# Changing a minibinder against a Curculionidae AAA+ ATPase domain-containing protein

The target is an AAA+ ATPase domain-containing protein from Curculionidae.

Target sequence: MKHLLITGDPGVGKTTLVKKIIENLSKSSILFDGFITEEVRNHSFHRTGFEVRLLKSNDVAVLADKNKKQSSDQGVKQLGPYTVYVANFEQLTLQLISFFENGILIIDEIGKMELFSKKFEQCVETAFKKKNIRILATVPVRGPPFVAALKRDNGCQLFTVTRENRDSLVNEISRLLISSS

Starting binder: SEEEEAERYRRKAKKLYREIDRFGPEPRREFFRLGRRATRNAETLLEYYRIMYRVAREFVRKVRRRRRRQ

In silico complex, binder last:
Amino acid sequence: MKHLLITGDPGVGKTTLVKKIIENLSKSSILFDGFITEEVRNHSFHRTGFEVRLLKSNDVAVLADKNKKQSSDQGVKQLGPYTVYVANFEQLTLQLISFFENGILIIDEIGKMELFSKKFEQCVETAFKKKNIRILATVPVRGPPFVAALKRDNGCQLFTVTRENRDSLVNEISRLLISSS
Amino acid sequence: SEEEEAERYRRKAKKLYREIDRFGPEPRREFFRLGRRATRNAETLLEYYRIMYRVAREFVRKVRRRRRRQ
Repeated sequence: MKHLLITGDPGVGKTTLVKKIIENLSKSSILFDGFITEEVRNHSFHRTGFEVRLLKSNDVAVLADKNKKQSSDQGVKQLGPYTVYVANFEQLTLQLISFFENGILIIDEIGKMELFSKKFEQCVETAFKKKNIRILATVPVRGPPFVAALKRDNGCQLFTVTRENRDSLVNEISRLLISSS
Repeated sequence: SEEEEAERYRRKAKKLYREIDRFGPEPRREFFRLGRRATRNAETLLEYYRIMYRVAREFVRKVRRRRRRQ
């Protein structure tokens, strides 16, 4: 049984694809939990940040925004125009990843912002080795070494999302997760 | 190693987490909130799991004490 990785260019619809898969899992008896990352946009539809949402509790935390609160905030990082709130991300997600032991664990995303957290990287690395879980994760096309290592891992199957294959991938991945369980 | 010790504490906390799940949804939500606050400043995964183990132990003891009174 392989873990499933979804990659593709920014804006191609990776999170939308994951949401449609989640809808299919919800109609089944499959145990799952996890989180998704959603864009935050202003009233002019310009992207201003990112939020992370837990799938079961709907708890939300700000992952990143364009605020420049650098002087007094410990544990923040900078990535391009974004301030990344690593502690917020850890507070929301680490407990879930650490103690999920059975079913499908959904991780949207294992990317540059999230991997500022070494604790998150270590938790994810451990989760990929757990006996009774299958991971469905999104990863960037280009990412830190940890992402590259996952893409090369024989225990992972990689799907590249394009505009042309999005709908067929929803069905293919959902079938793999539901039938193989 | 530090990784082995962290995993040891994770397993200890996991056992208590299973018991906390059985207390019901409201105690479980309270426990999650306490864990988030207590681990806010943990710098390493070992520190994170040591704190989670302590918080879980204290929470289970609190709930067990209250239920004995009922």

All structures and effects on binding here are a model's predictions, presumably reasonable but never measured.

## 1. R40N

What happens when binder Arg40, in helix 2, becomes asparagine?

R40N underperforms in silico, so the starting design remains the baseline, the best design so far. Arg40 rests against target Gln91, whereas Asn40 hydrogen-bonds to it, and the backbone of binder Phe32 gains a bond to target Gln95. The long side chain's packing may be worth more than these bonds.

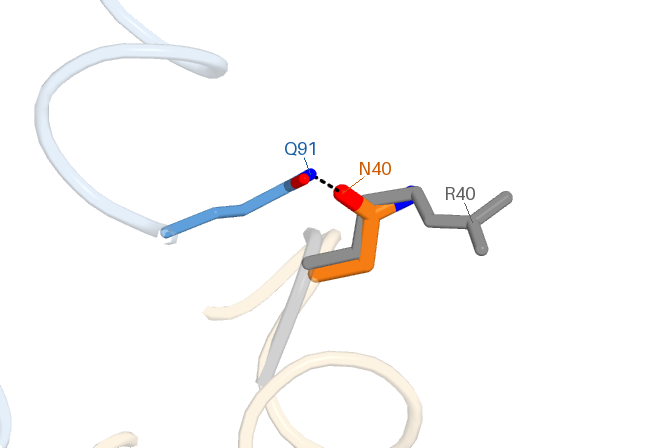
R40N beside target Gln91, with the old side chain gray, the new one orange and the target blue. Only one of the repeated predictions is pictured each time, with dashes for its possible hydrogen bonds; the description keeps to bonds found in a majority of the models.

## 2. E43M

How does methionine fare in place of the binder's loop residue Glu43?

E43M is level with the baseline by the score and is not kept. Both side chains only graze target Lys119, suggesting that glutamate's charge contributes little.

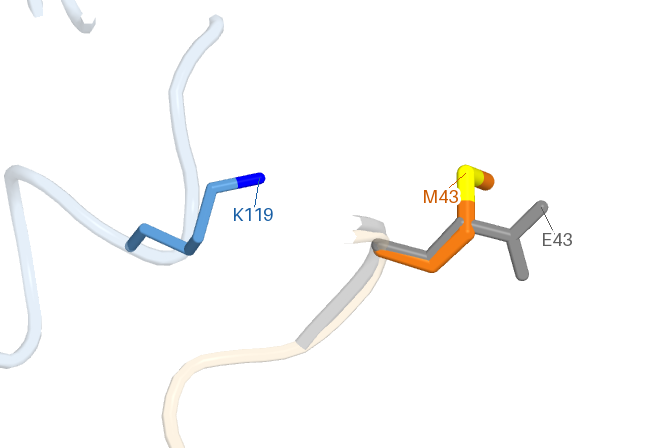
E43M near target Lys119.

## 3. E43Y

What does tyrosine do at the same position?

E43Y brings a large predicted loss. Glutamate's faint contact with target Lys119 gives way to a hydrogen bond with target Gln74, and binder Phe32 gains a backbone bond to target Gln95. These contacts do not explain the loss.

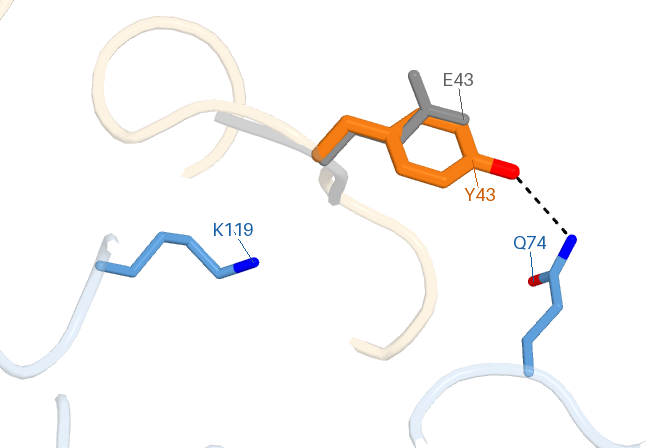
E43Y with target Gln74 and Lys119.

## 4. E43W

And how does tryptophan compare with Glu43?

E43W is far inferior by the score. Where glutamate brushes target Lys119, tryptophan cannot be placed reliably. Since flexible methionine is tolerated and both aromatics are costly, this loop position may accommodate bulky rings poorly.

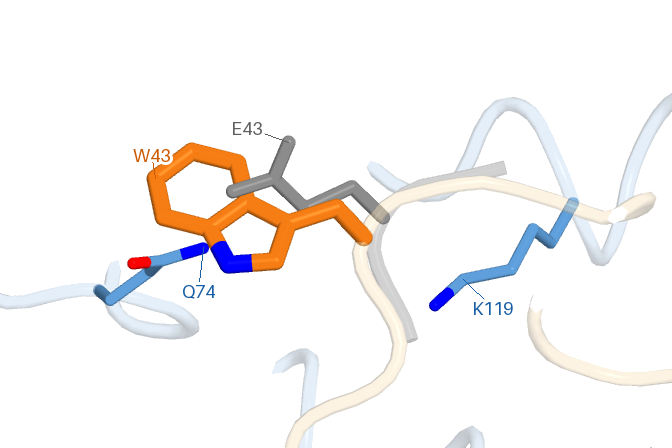
E43W with target Gln74 and Lys119.

## 5. Y49L

What follows from replacing binder Tyr49, in helix 3, with leucine?

Y49L underperforms badly in silico. Tyr49 lies against target Ser98 and Phe99 and hydrogen-bonds to the serine. Leucine keeps only the Phe99 contact, and binder Leu45 loses its packing against target Lys119. The site appears to favor tyrosine's reach and hydroxyl over hydrophobicity alone.

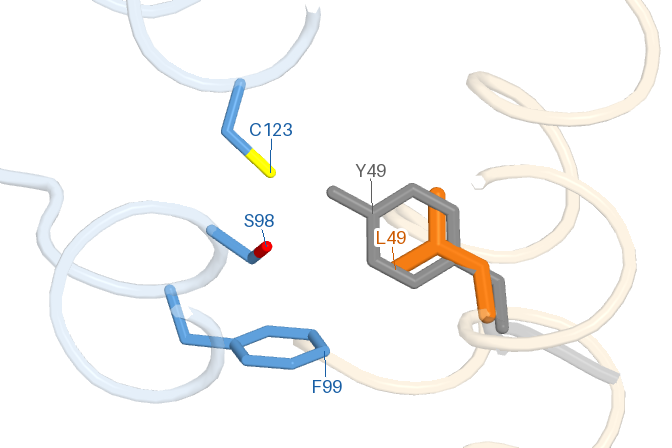
Y49L with target Ser98, Phe99 and Cys123.

## 6. R10S

How does serine serve in place of binder Arg10, in helix 1?

The predicted loss from R10S is large. Arg10 hydrogen-bonds to the target's Ser98 backbone, leans on Phe99 and forms a salt bridge with Glu101, while serine scarcely reaches Phe99. Those contacts apparently outweigh both relief from the like charge of target Lys130 and a new backbone bond from binder Phe32 to target Gln95.

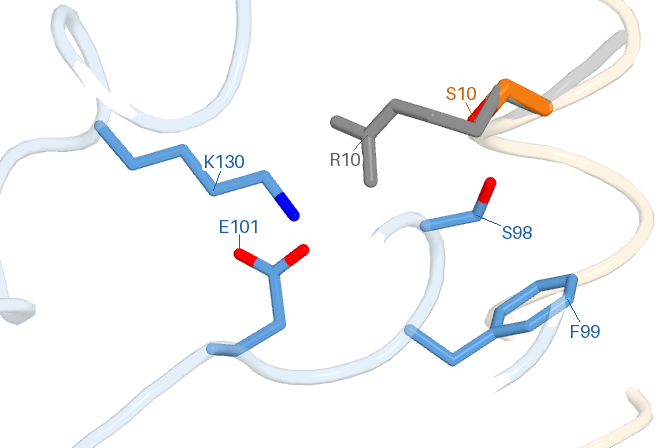
R10S with target Ser98, Phe99, Glu101 and Lys130.

## 7. A42W

What if the binder's loop residue Ala42 becomes tryptophan?

By the score, A42W is far inferior. Trp42 retains alanine's backbone hydrogen bond to target Lys119 and adds packing against that lysine and Leu94. Contacts also appear elsewhere, with target Asp33, Ser57 and Leu96. However, binder Arg10 loses its bond to target Ser98, and binder Leu45 its packing against target Lys119 and Cys123. The ring may shift the binder away from more valuable contacts.

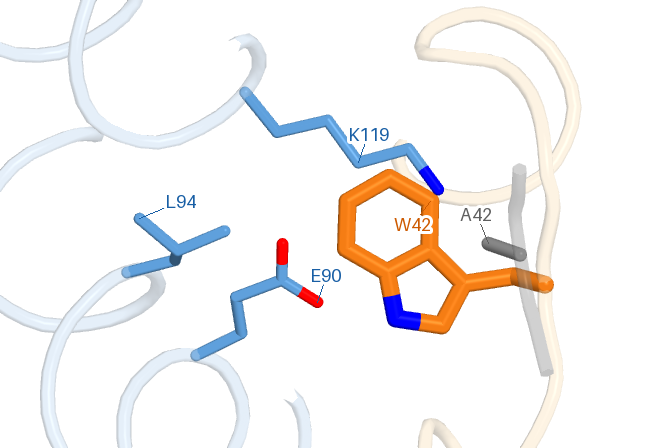
A42W with target Glu90, Leu94 and Lys119.

## 8. R36L

What is the effect of leucine at binder Arg36, in helix 2?

R36L gives a large predicted loss. Leucine still meets target Gln91 but cannot reproduce the salt bridge to target Asp59, which is the likely cost. Meanwhile, target Glu101 switches its salt bridge from binder Arg10 to Arg18.

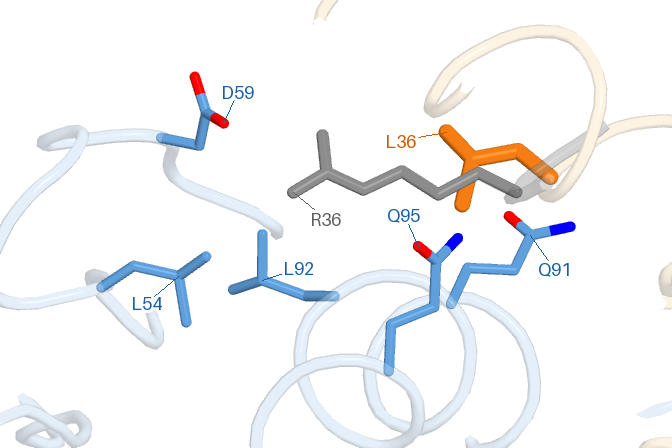
R36L with target Leu54, Asp59, Gln91, Leu92 and Gln95.

## 9. A42S

What if binder Ala42 becomes serine?

A42S outperforms the starting design in silico and becomes the baseline. Both residues bond to target Lys119 through their backbone, so the contacts leave the gain unexplained. A small polar side chain may suit this loop without the disturbance seen with tryptophan.

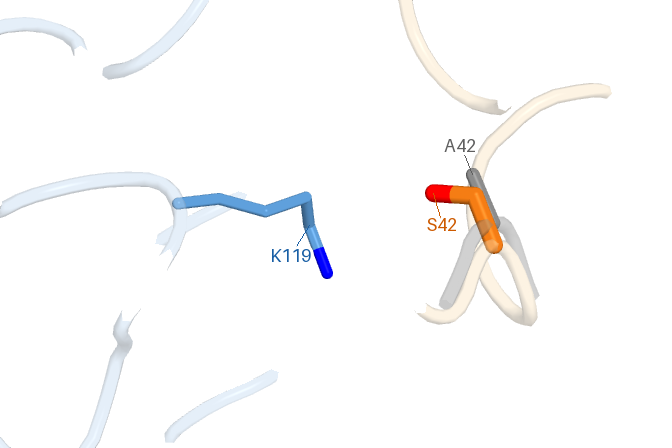
A42S beside target Lys119.

## 10. K14Q

How does glutamine fare in place of binder Lys14, in helix 1?

K14Q yields a predicted gain and joins A42S in the baseline. Glutamine preserves the packing against target Phe99 and Glu101, trading lysine's salt bridge with Glu101 for a hydrogen bond to the Phe99 backbone. Binder Arg18 now pairs with Glu101, while binder Arg10 stops doing so. The amide may help by bonding to the backbone while the target's charge still has a partner.

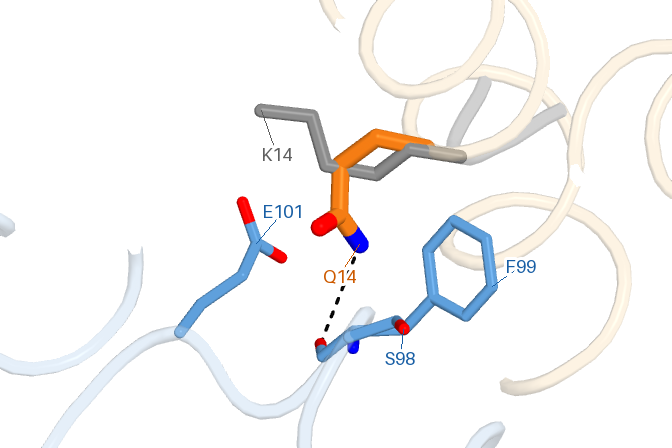
K14Q with target Ser98, Phe99 and Glu101.

## 11. L45N

What happens when binder Leu45, in helix 3, becomes asparagine?

L45N underperforms the baseline by a wide margin in silico. Leucine nestles among target Lys119, Gln122 and Cys123, whereas asparagine's placement is uncertain. A polar amide is probably a poor substitute for this nonpolar packing.

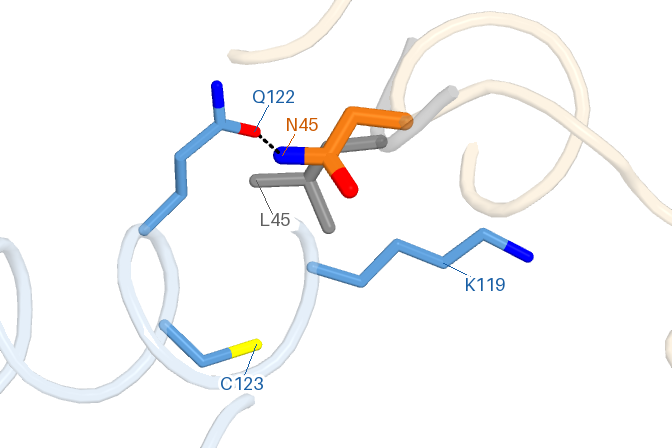
L45N with target Lys119, Gln122 and Cys123.

## 12. Y48F

What comes of removing the hydroxyl from binder Tyr48, in helix 3?

Y48F makes essentially no predicted difference, and tyrosine stays. The ring still sits against target Leu94, but the hydrogen bond to the target's Gln95 backbone disappears. Binder Gln14 gains a bond to target Glu101, so the lost bond could be either dispensable or compensated.

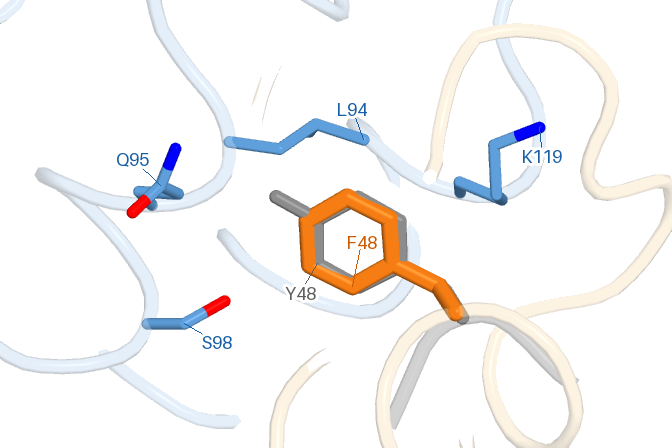
Y48F with target Leu94, Gln95, Ser98 and Lys119.

## 13. F32T

How does threonine compare with binder Phe32, in helix 2?

F32T is superior by the score and is carried forward with A42S and K14Q. By this stage Phe32 bonds to target Gln95 through its backbone, as does threonine, so the ring appears unnecessary. Binder Gln14 gains a bond to target Glu101, but that also occurs with Y48F, leaving the cause of the gain uncertain.

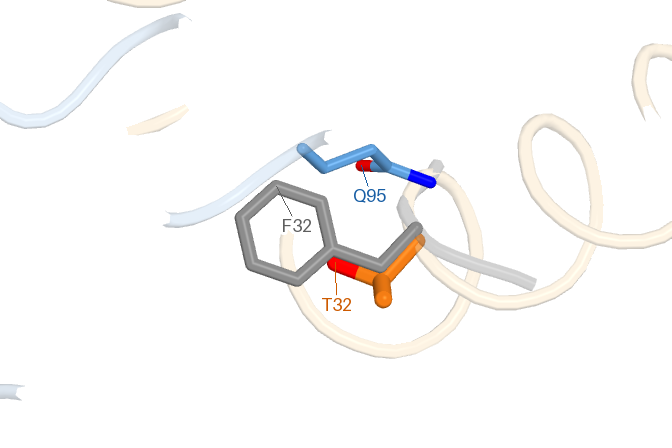
F32T beside target Gln95.

## 14. N41Y

What does tyrosine do in place of the binder's loop residue Asn41?

N41Y roughly ties the baseline in silico and is set aside. Tyrosine lies against target Gln74, which asparagine hardly reaches, and binder Arg40 gains contacts with target Ala87 and Asn88. Losing the bond between binder Gln14 and target Glu101 may offset these additions.

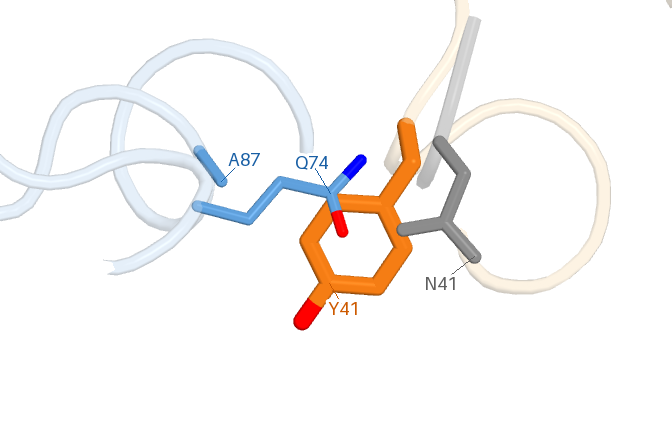
N41Y with target Gln74 and Ala87.

## 15. P27A

What follows when binder Pro27, in helix 2, becomes alanine?

P27A brings no clear predicted gain or loss, so proline remains. Neither residue makes lasting contact with the target, and alanine's usual advantage in helices shows no benefit here.

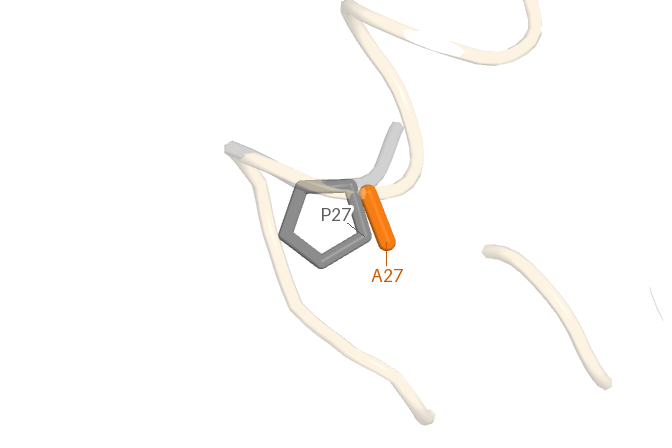
P27A, with no target residue near enough to draw.

## 16. E43S

How does serine fare at binder Glu43?

E43S scores about the same as the baseline and is not adopted. Serine, like glutamate, only skims target Lys119. This fits a loop position that contributes little but is sensitive to aromatic bulk.

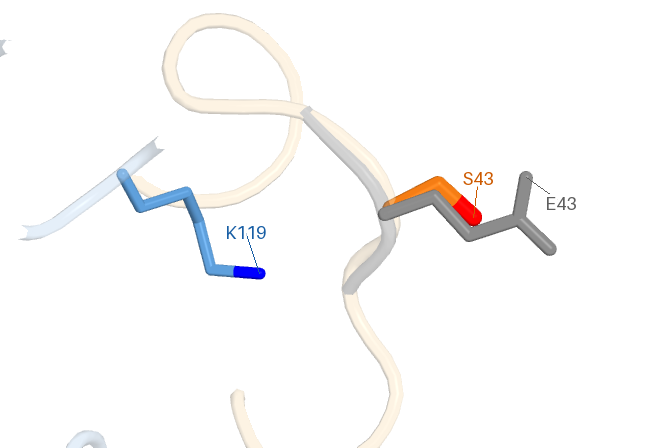
E43S near target Lys119.

## 17. Y48F

What does phenylalanine at binder position 48 do now that the baseline carries F32T?

Y48F is again neutral in silico and is not kept. Packing against target Leu94 survives, and the bond to the target's Gln95 backbone goes. This time binder Gln14 loses its bond to target Glu101, so compensation by that bond looks unlikely and the hydroxyl seems dispensable.

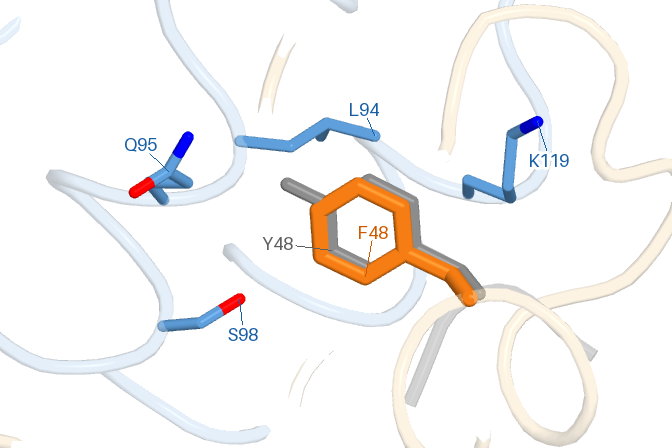
Y48F with target Leu94, Gln95, Ser98 and Lys119.

## The final design and what this target wants

The best design overall carries K14Q/F32T/A42S. It far outperforms the start in silico, and its interface is predicted with confidence.

Final binder: SEEEEAERYRRKAQKLYREIDRFGPEPRREFTRLGRRATRNSETLLEYYRIMYRVAREFVRKVRRRRRRQ

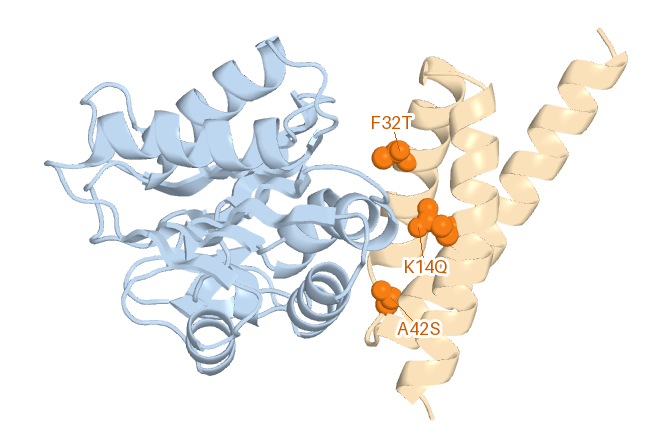
The final complex, with the target pale blue, the binder pale orange and the K14Q/F32T/A42S side chains as orange spheres.

The predictions favor surrounding target Phe99 with binder Arg10, Ala13, Gln14, Tyr17 and Tyr49. Arginine at 10, glutamine at 14 and tyrosine at 49 each combine packing with hydrogen bonding, while binder Arg18 supplies a positive partner for target Glu101.

In helix 2, they favor arginine at 36 to pair with target Asp59, a long side chain at 40 against target Gln91, and threonine over phenylalanine at 32. In helix 3, they favor nonpolar Leu45 against target Lys119, Gln122 and Cys123, and accept tyrosine or phenylalanine at 48 against target Leu94. Binder Met52 touches target Gln95 but is untested. In the loop, small polar serine does best of the residues tried at 42.

The predictions argue against tryptophan at binder position 42, large aromatics at 43, a polar amide at 45, and shorter side chains that give up the contacts of 10, 36, 40 or 49. Extra contacts alone do not ensure a predicted gain, especially when established ones are lost.